The target was a nonstructural protein from unclassified Microviridae: MFLYSIYDKRACEFSFPVVLKNDSVAIRWFENSVNQLPAQNYFDYELHEVGAWDSETGITAVNRRVIEVQREEK

The starting binder was a nanobody, numbered sequentially along its chain: EVQLQASGGGLVQAGGSLRLSCAASRSLSRDDPLGWYRQAPGKQRELVASILGDSLTYYPDSVKGRFAISRDNAENTVYLQMNSLKPEDTAVYYCNTIDEDGDFFWGQGTQVTVSS

Structure prediction before any mutation:
Amino acid sequence: MFLYSIYDKRACEFSFPVVLKNDSVAIRWFENSVNQLPAQNYFDYELHEVGAWDSETGITAVNRRVIEVQREEK
Amino acid sequence: EVQLQASGGGLVQAGGSLRLSCAASRSLSRDDPLGWYRQAPGKQRELVASILGDSLTYYPDSVKGRFAISRDNAENTVYLQMNSLKPEDTAVYYCNTIDEDGDFFWGQGTQVTVSS
Repeated sequence: MFLYSIYDKRACEFSFPVVLKNDSVAIRWFENSVNQLPAQNYFDYELHEVGAWDSETGITAVNRRVIEVQREEK
Repeated sequence: EVQLQASGGGLVQAGGSLRLSCAASRSLSRDDPLGWYRQAPGKQRELVASILGDSLTYYPDSVKGRFAISRDNAENTVYLQMNSLKPEDTAVYYCNTIDEDGDFFWGQGTQVTVSS
């Protein structure tokens, strides 16, 4: 499992992370989250992997990787 | 598919407290993303609490120090304790989770009304 966060480029802050299975699930979560915002610039937000998670031990890695999300048009 | 039921809303005077409950239709794992959102008329739905694992929590500044999220995995329930309520907290409150495909699932909302 991995930790994913949405970076708001205007506010310069990361969202509270969520635990998701892989990048494909995280991309869907990202798209659903941004689509709830009013007429917003989709490009103001970035999807990041920010770590790894294990249900018995907690956070097992801290890292950052920007995930490309440029496949959909609305 | 997870089904969520939010309850515990009502009418309360400013400075009062309410405790919201959200029951899930299946066992909740510590990996399940859980959150409370609210939506006032004419406004966007906004996050008011999130929990990761058993105790890692987040609150926006508007409710920090007044709201507390918790979970009871044995009862498949997540709670939102709301203290020092203000008229600005008046909204429909929703709980949510994210399924294995990354789609949000929302409970039915519960109305919270804070009178001045």

All structures and binding outcomes described here were predicted by computation, and none was measured in an experiment.

The first step was Asp31Gly, in the binder's CDR1. The starting design could not be placed reliably on the target, so Asp31 had no identifiable partners. The Asp31Gly variant showed reduced predicted binding to the target and was dropped. Its placement was also uncertain, leaving no contacts to explain the decline.

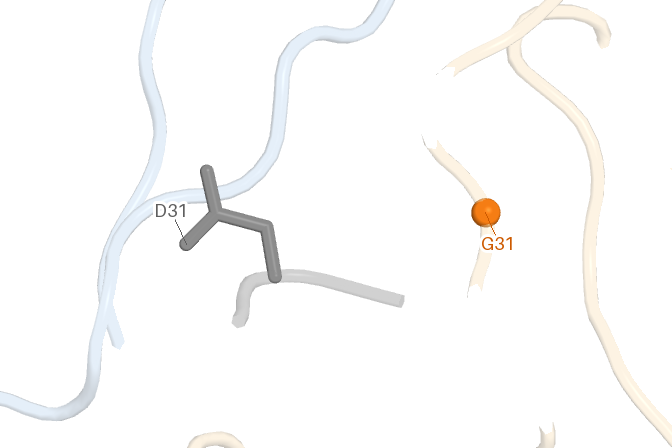
Asp31Gly, with the old binder laid onto the new pose and no target residue near enough to draw; close-ups show old side chains in gray, new ones in orange and target residues in blue. Here and below, any dashes link polar atoms that lie close in one sampled model; some don't hold up in repeat predictions, and the text doesn't count them.

The next step combined Gly53Leu+Ile98Phe, in CDR2 and CDR3, where neither original residue had known contacts. Versus the running best, still the starting design, this variant was predicted to be the weaker binder. The added hydrophobic bulk produced no settled binding mode, and the effects of the two swaps could not be separated.

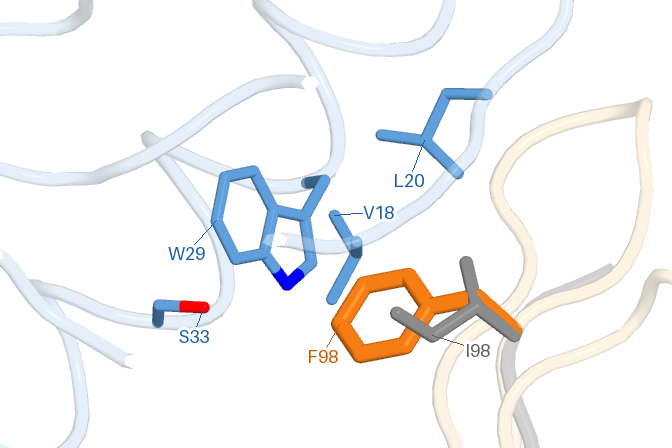
Ile98Phe, with target residues Val18, Leu20, Trp29 and Ser33.

Pro33Tyr was then examined, replacing a CDR1 proline whose partners were undefined. Predicted binding to the target was diminished by it. The large aromatic side chain left the nanobody without a dependable position, so the cause was unclear.

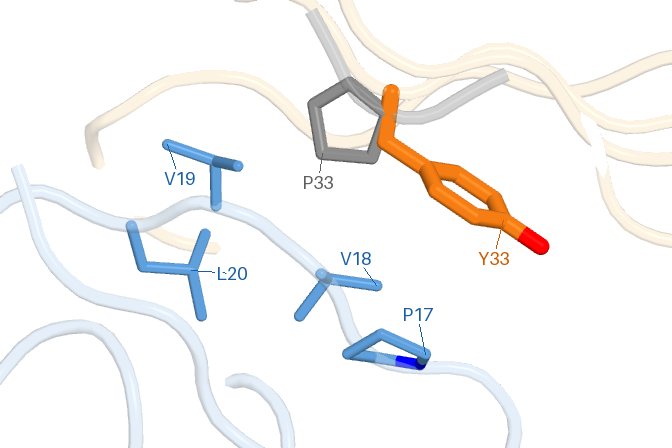
Pro33Tyr, with target residues Pro17, Val18, Val19 and Leu20.

Asp103Glu lengthened an acidic CDR3 side chain that had no assigned contacts. The swap seemed to diminish computed affinity. It kept the negative charge and added only a methylene group, and the modelled complex was too uncertain to show why that mattered.

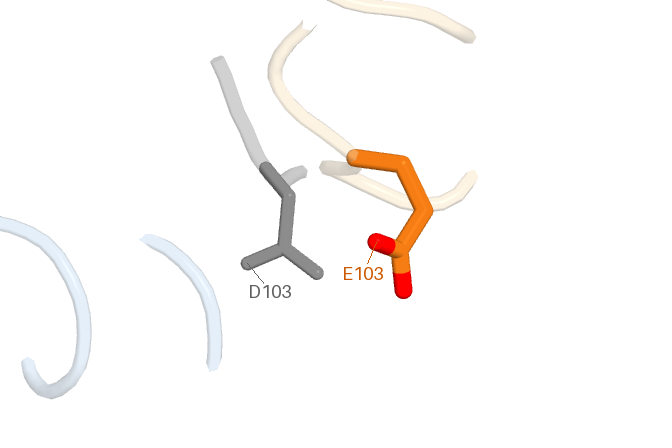
Asp103Glu, with the old binder laid onto the new pose and no target residue within drawing range.

Phe104Trp enlarged the neighbouring CDR3 aromatic, which likewise had no established partner. The Phe104Trp variant showed essentially unchanged predicted binding and was not kept. Trp104 did rest against target Trp29 and Ser33, with a hydrogen bond to Ser33. An indole offers both a broad ring face and a hydrogen bond donor, which may suit that patch, but these contacts brought no clear gain.

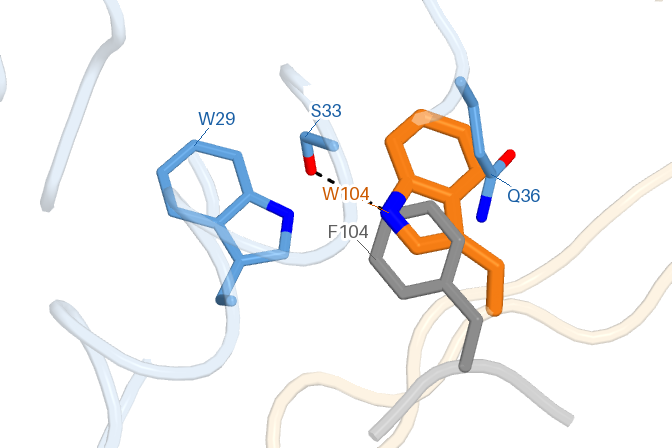
Phe104Trp, with target residues Trp29, Ser33 and Gln36.

Gly102Ile put a branched side chain on a CDR3 glycine with no known target contact. Versus the running best, the Gly102Ile variant was expected to be the weaker binder. No reliable docking emerged. The loop may have needed the backbone freedom of glycine, though there were no contacts to support that idea.

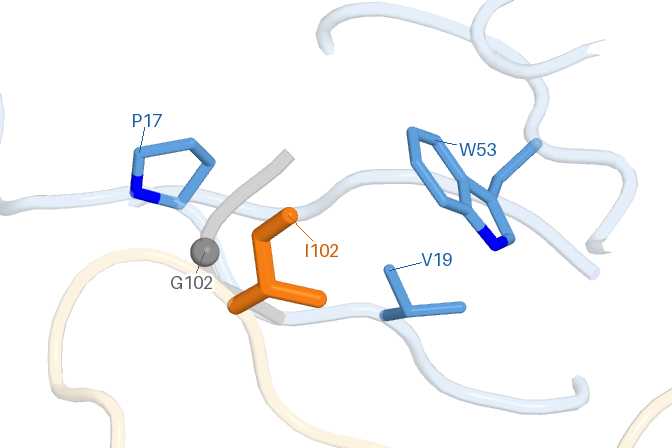
Gly102Ile, with the old binder laid onto the new pose beside target Pro17, Val19 and Trp53.

Ser50Glu+Ile98Gln was examined next, altering CDR2 and CDR3 residues whose roles were still unresolved. Modelled binding to the target was diminished by the pair. The variant's position remained doubtful, so the loss could not be traced to either the new charge at 50 or the more polar side chain at 98.

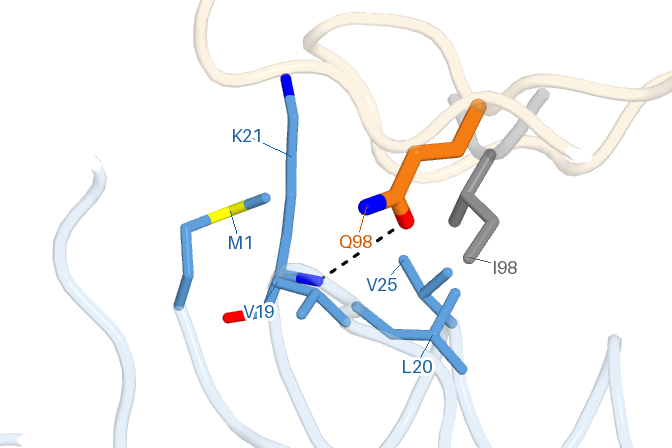
Ile98Gln, with the old binder laid onto the new pose beside target Met1, Val19, Leu20, Lys21 and Val25.

Asp103Gln exchanged the CDR3 aspartate, still without defined partners, for a neutral amide. It seemed to leave predicted affinity intact, and the starting design remained the running best. Again there was no trustworthy placement. Since the similarly sized glutamate had fared worse, a longer side chain here was perhaps easier to tolerate without a charge.

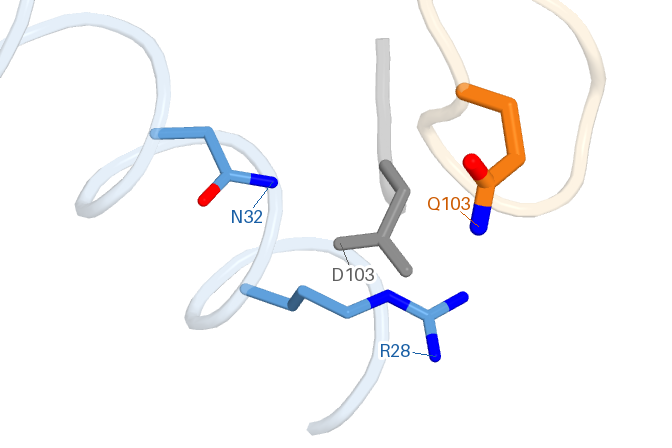
Asp103Gln, with target residues Arg28 and Asn32.

Pro33Gln+Asp103Asn put amides in CDR1 and CDR3, replacing two residues with no assignable contacts. The variant showed greatly improved predicted binding and became the running best. The nanobody now took a defined position, with Gln33 lying against target Phe16 and Val18 and hydrogen bonding to the backbone of target Pro17. Asn103 made no lasting contact with the target.

Glutamine can pack with its methylene groups while its amide reaches exposed backbone, something proline cannot do and the bulkier tyrosine may have been poorly shaped for. The contacts therefore pointed toward position 33, but neither swap was tried alone, and the gain belonged to the pair.

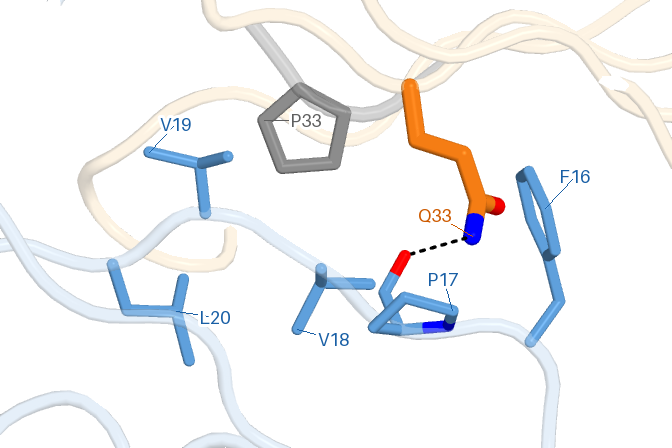
Pro33Gln, with the target stretch from Phe16 to Leu20.

Glu100Ala shortened a CDR3 residue that lay against target Met1 and Lys21 and shared a backbone-to-backbone hydrogen bond with Lys21. The swap seemed to enhance computed affinity and was carried forward. Ala100 gave up Met1 but kept both the hydrogen bond and the packing with Lys21. The position probably worked mainly through its main chain, which alanine could present without the cost of confining a long, charged side chain.

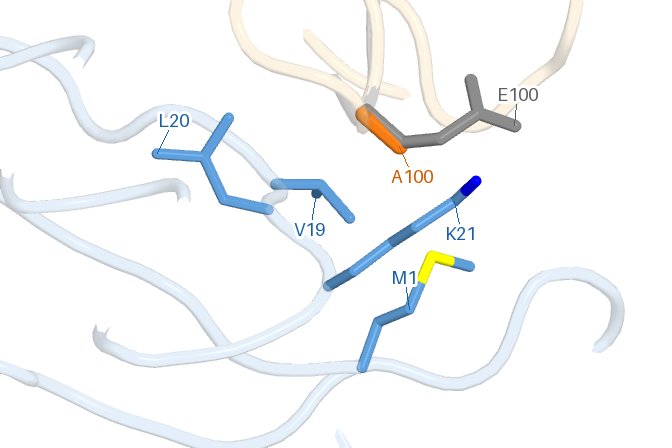
Glu100Ala, with target residues Met1, Val19, Leu20 and Lys21.

Asp31Phe replaced a CDR1 aspartate that now touched target Met1, Val19 and Ser55 and formed hydrogen bonds with target Trp53 and Ser55. The Asp31Phe variant showed sharply reduced predicted binding and was discarded. Phe31 found no stable partner, and binder Gln33 lost a hydrogen bond to the backbone of target Phe16. Binder Asp32 picked up packing with Trp53 and a hydrogen bond to Ser55, without making up the loss. This site apparently favored a small hydrogen bond acceptor, which neither phenylalanine nor the earlier glycine offered as a side chain.

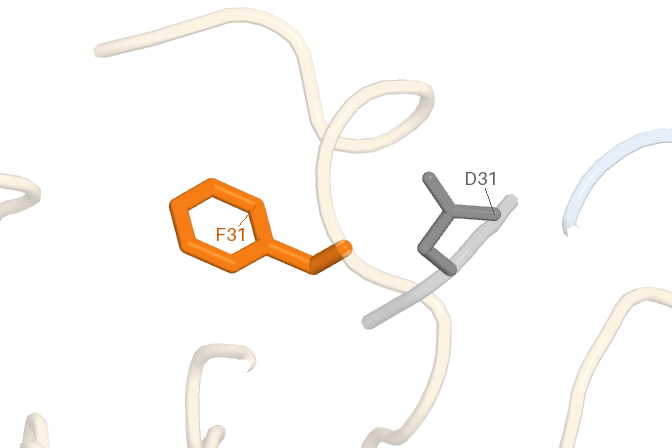
Asp31Phe, with the old binder laid onto the new pose and no target residue close enough to show.

Phe104Arg put a positive charge in place of the CDR3 ring that leaned on target Trp29. Versus the running best, the Phe104Arg variant was predicted to be about as good a binder, and Phe104 stayed. Arg104 held no consistent contact with the target. Together with the neutral tryptophan step, this suggested that packing on the target's helix from this position contributed little.

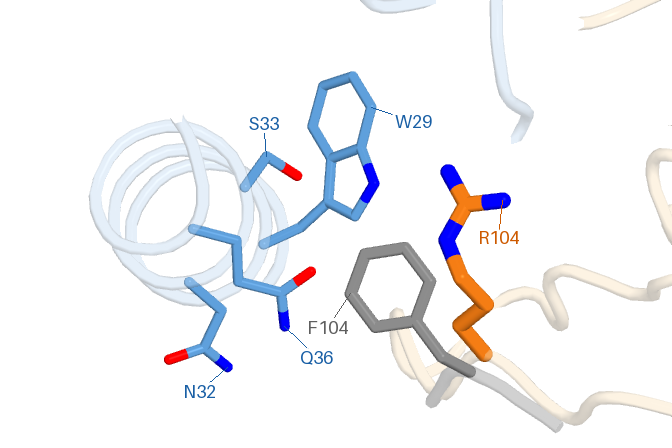
Phe104Arg, with target residues Trp29, Asn32, Ser33 and Gln36.

Tyr58Leu was examined in CDR2, where the tyrosine sat against target Phe16. Predicted binding was greatly diminished by it, so Tyr58 was retained. The variant could no longer be placed with confidence. Leucine is hydrophobic but shorter and not flat, and it probably could not reproduce the contact between two aromatic rings.

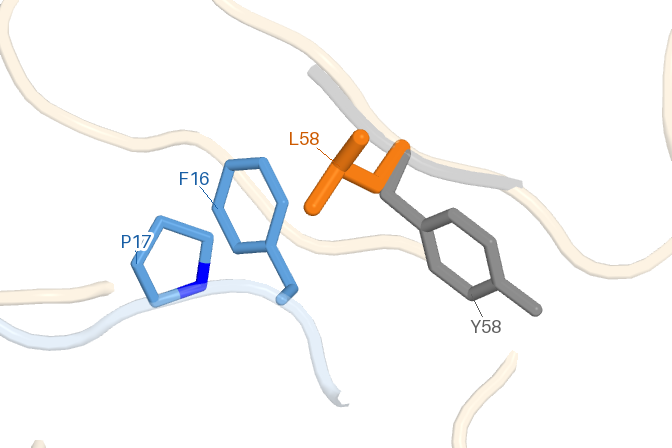
Tyr58Leu, with the variant laid onto the earlier design's pose beside target Phe16 and Pro17.

Ser50Gly removed a small CDR2 side chain that also pressed on target Phe16. The swap seemed to enhance modelled affinity and joined the running best. Gly50 only grazed Phe16, and binder Leu52 lost its contact with target Val19. The lost contacts did not explain a gain, but removing the serine may have given the Phe16 ring more room and spared it a polar neighbour.

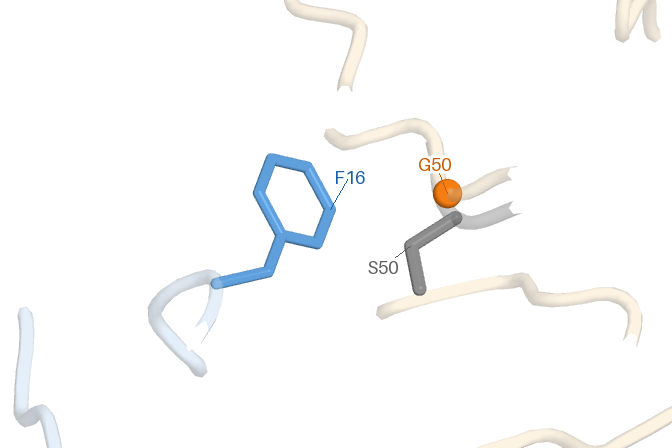
Ser50Gly, with target residue Phe16.

Gly50Tyr+Ile51Leu changed two adjacent CDR2 residues, each in only marginal contact with target Phe16. The variant showed greatly reduced predicted binding and was set aside. It had no dependable binding mode. Tyrosine plausibly crowded the space used by Phe16, which would fit glycine's advantage over serine and the earlier decline with glutamate. Both larger residues came with a second swap, however, so a share for Ile51Leu could not be excluded.

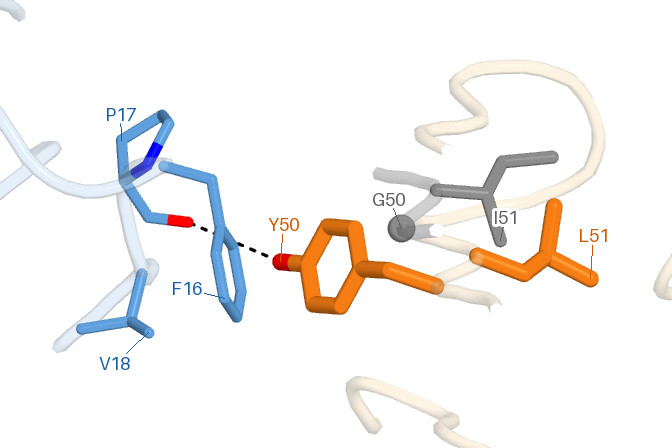
Gly50Tyr+Ile51Leu, with target residues Phe16, Pro17 and Val18.

Arg30Phe replaced a CDR1 arginine that hydrogen bonded to the backbone of target Ser55. Versus the running best, the Arg30Phe variant was expected to bind about equally well, and Arg30 was kept. Phe30 lay across target Trp53, Ser55, Thr57 and Gly58. The new packing may have roughly offset the missing hydrogen bond.

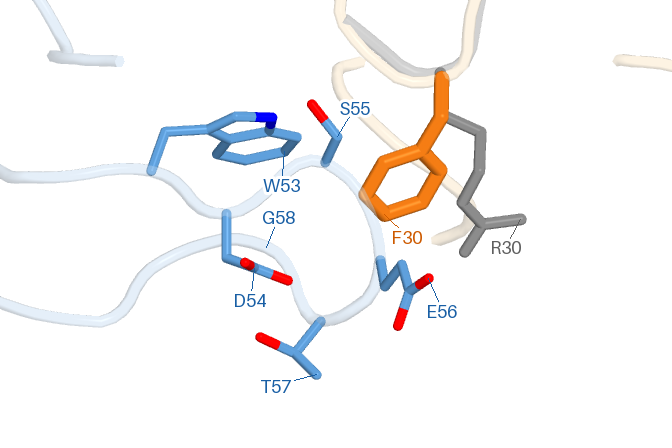
Arg30Phe, with the target stretch from Trp53 to Gly58.

The best design overall carried Pro33Gln+Ser50Gly+Glu100Ala+Asp103Asn. It was predicted to bind far better than the starting nanobody, with an interface modelled at moderate confidence.

Its sequence was: EVQLQASGGGLVQAGGSLRLSCAASRSLSRDDQLGWYRQAPGKQRELVAGILGDSLTYYPDSVKGRFAISRDNAENTVYLQMNSLKPEDTAVYYCNTIDADGNFFWGQGTQVTVSS

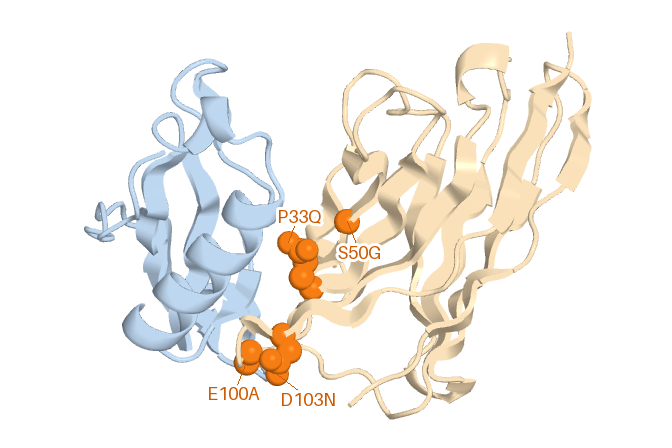
The whole final complex, with the target in pale blue, the binder in pale orange and the side chains that differ from the start as orange spheres.

The predictions favored a binder built around target Phe16 and the residues just after it. That meant an aromatic ring at binder position 58, minimal bulk at 50, and a glutamine at 33 that could pack on target Phe16 and Val18 while bonding to the backbone of Phe16 and Pro17, although its benefit was seen only alongside Asn103. Binder Leu52 and Ile98 added hydrophobic contact along the same stretch.

Elsewhere, the predictions favored aspartate at binder position 31, for hydrogen bonds to target Trp53 and Ser55, and a small residue at 100 whose backbone paired with target Lys21. Binder Asp101 formed a salt bridge with Lys21 and a backbone hydrogen bond to target Arg28, but was never varied. Positions 30 and 104 each tolerated arginine or an aromatic. The changes to avoid were removing the aspartate at 31, trading the ring at 58 for leucine, putting tyrosine at 33 and, probably, filling position 50 with a large side chain.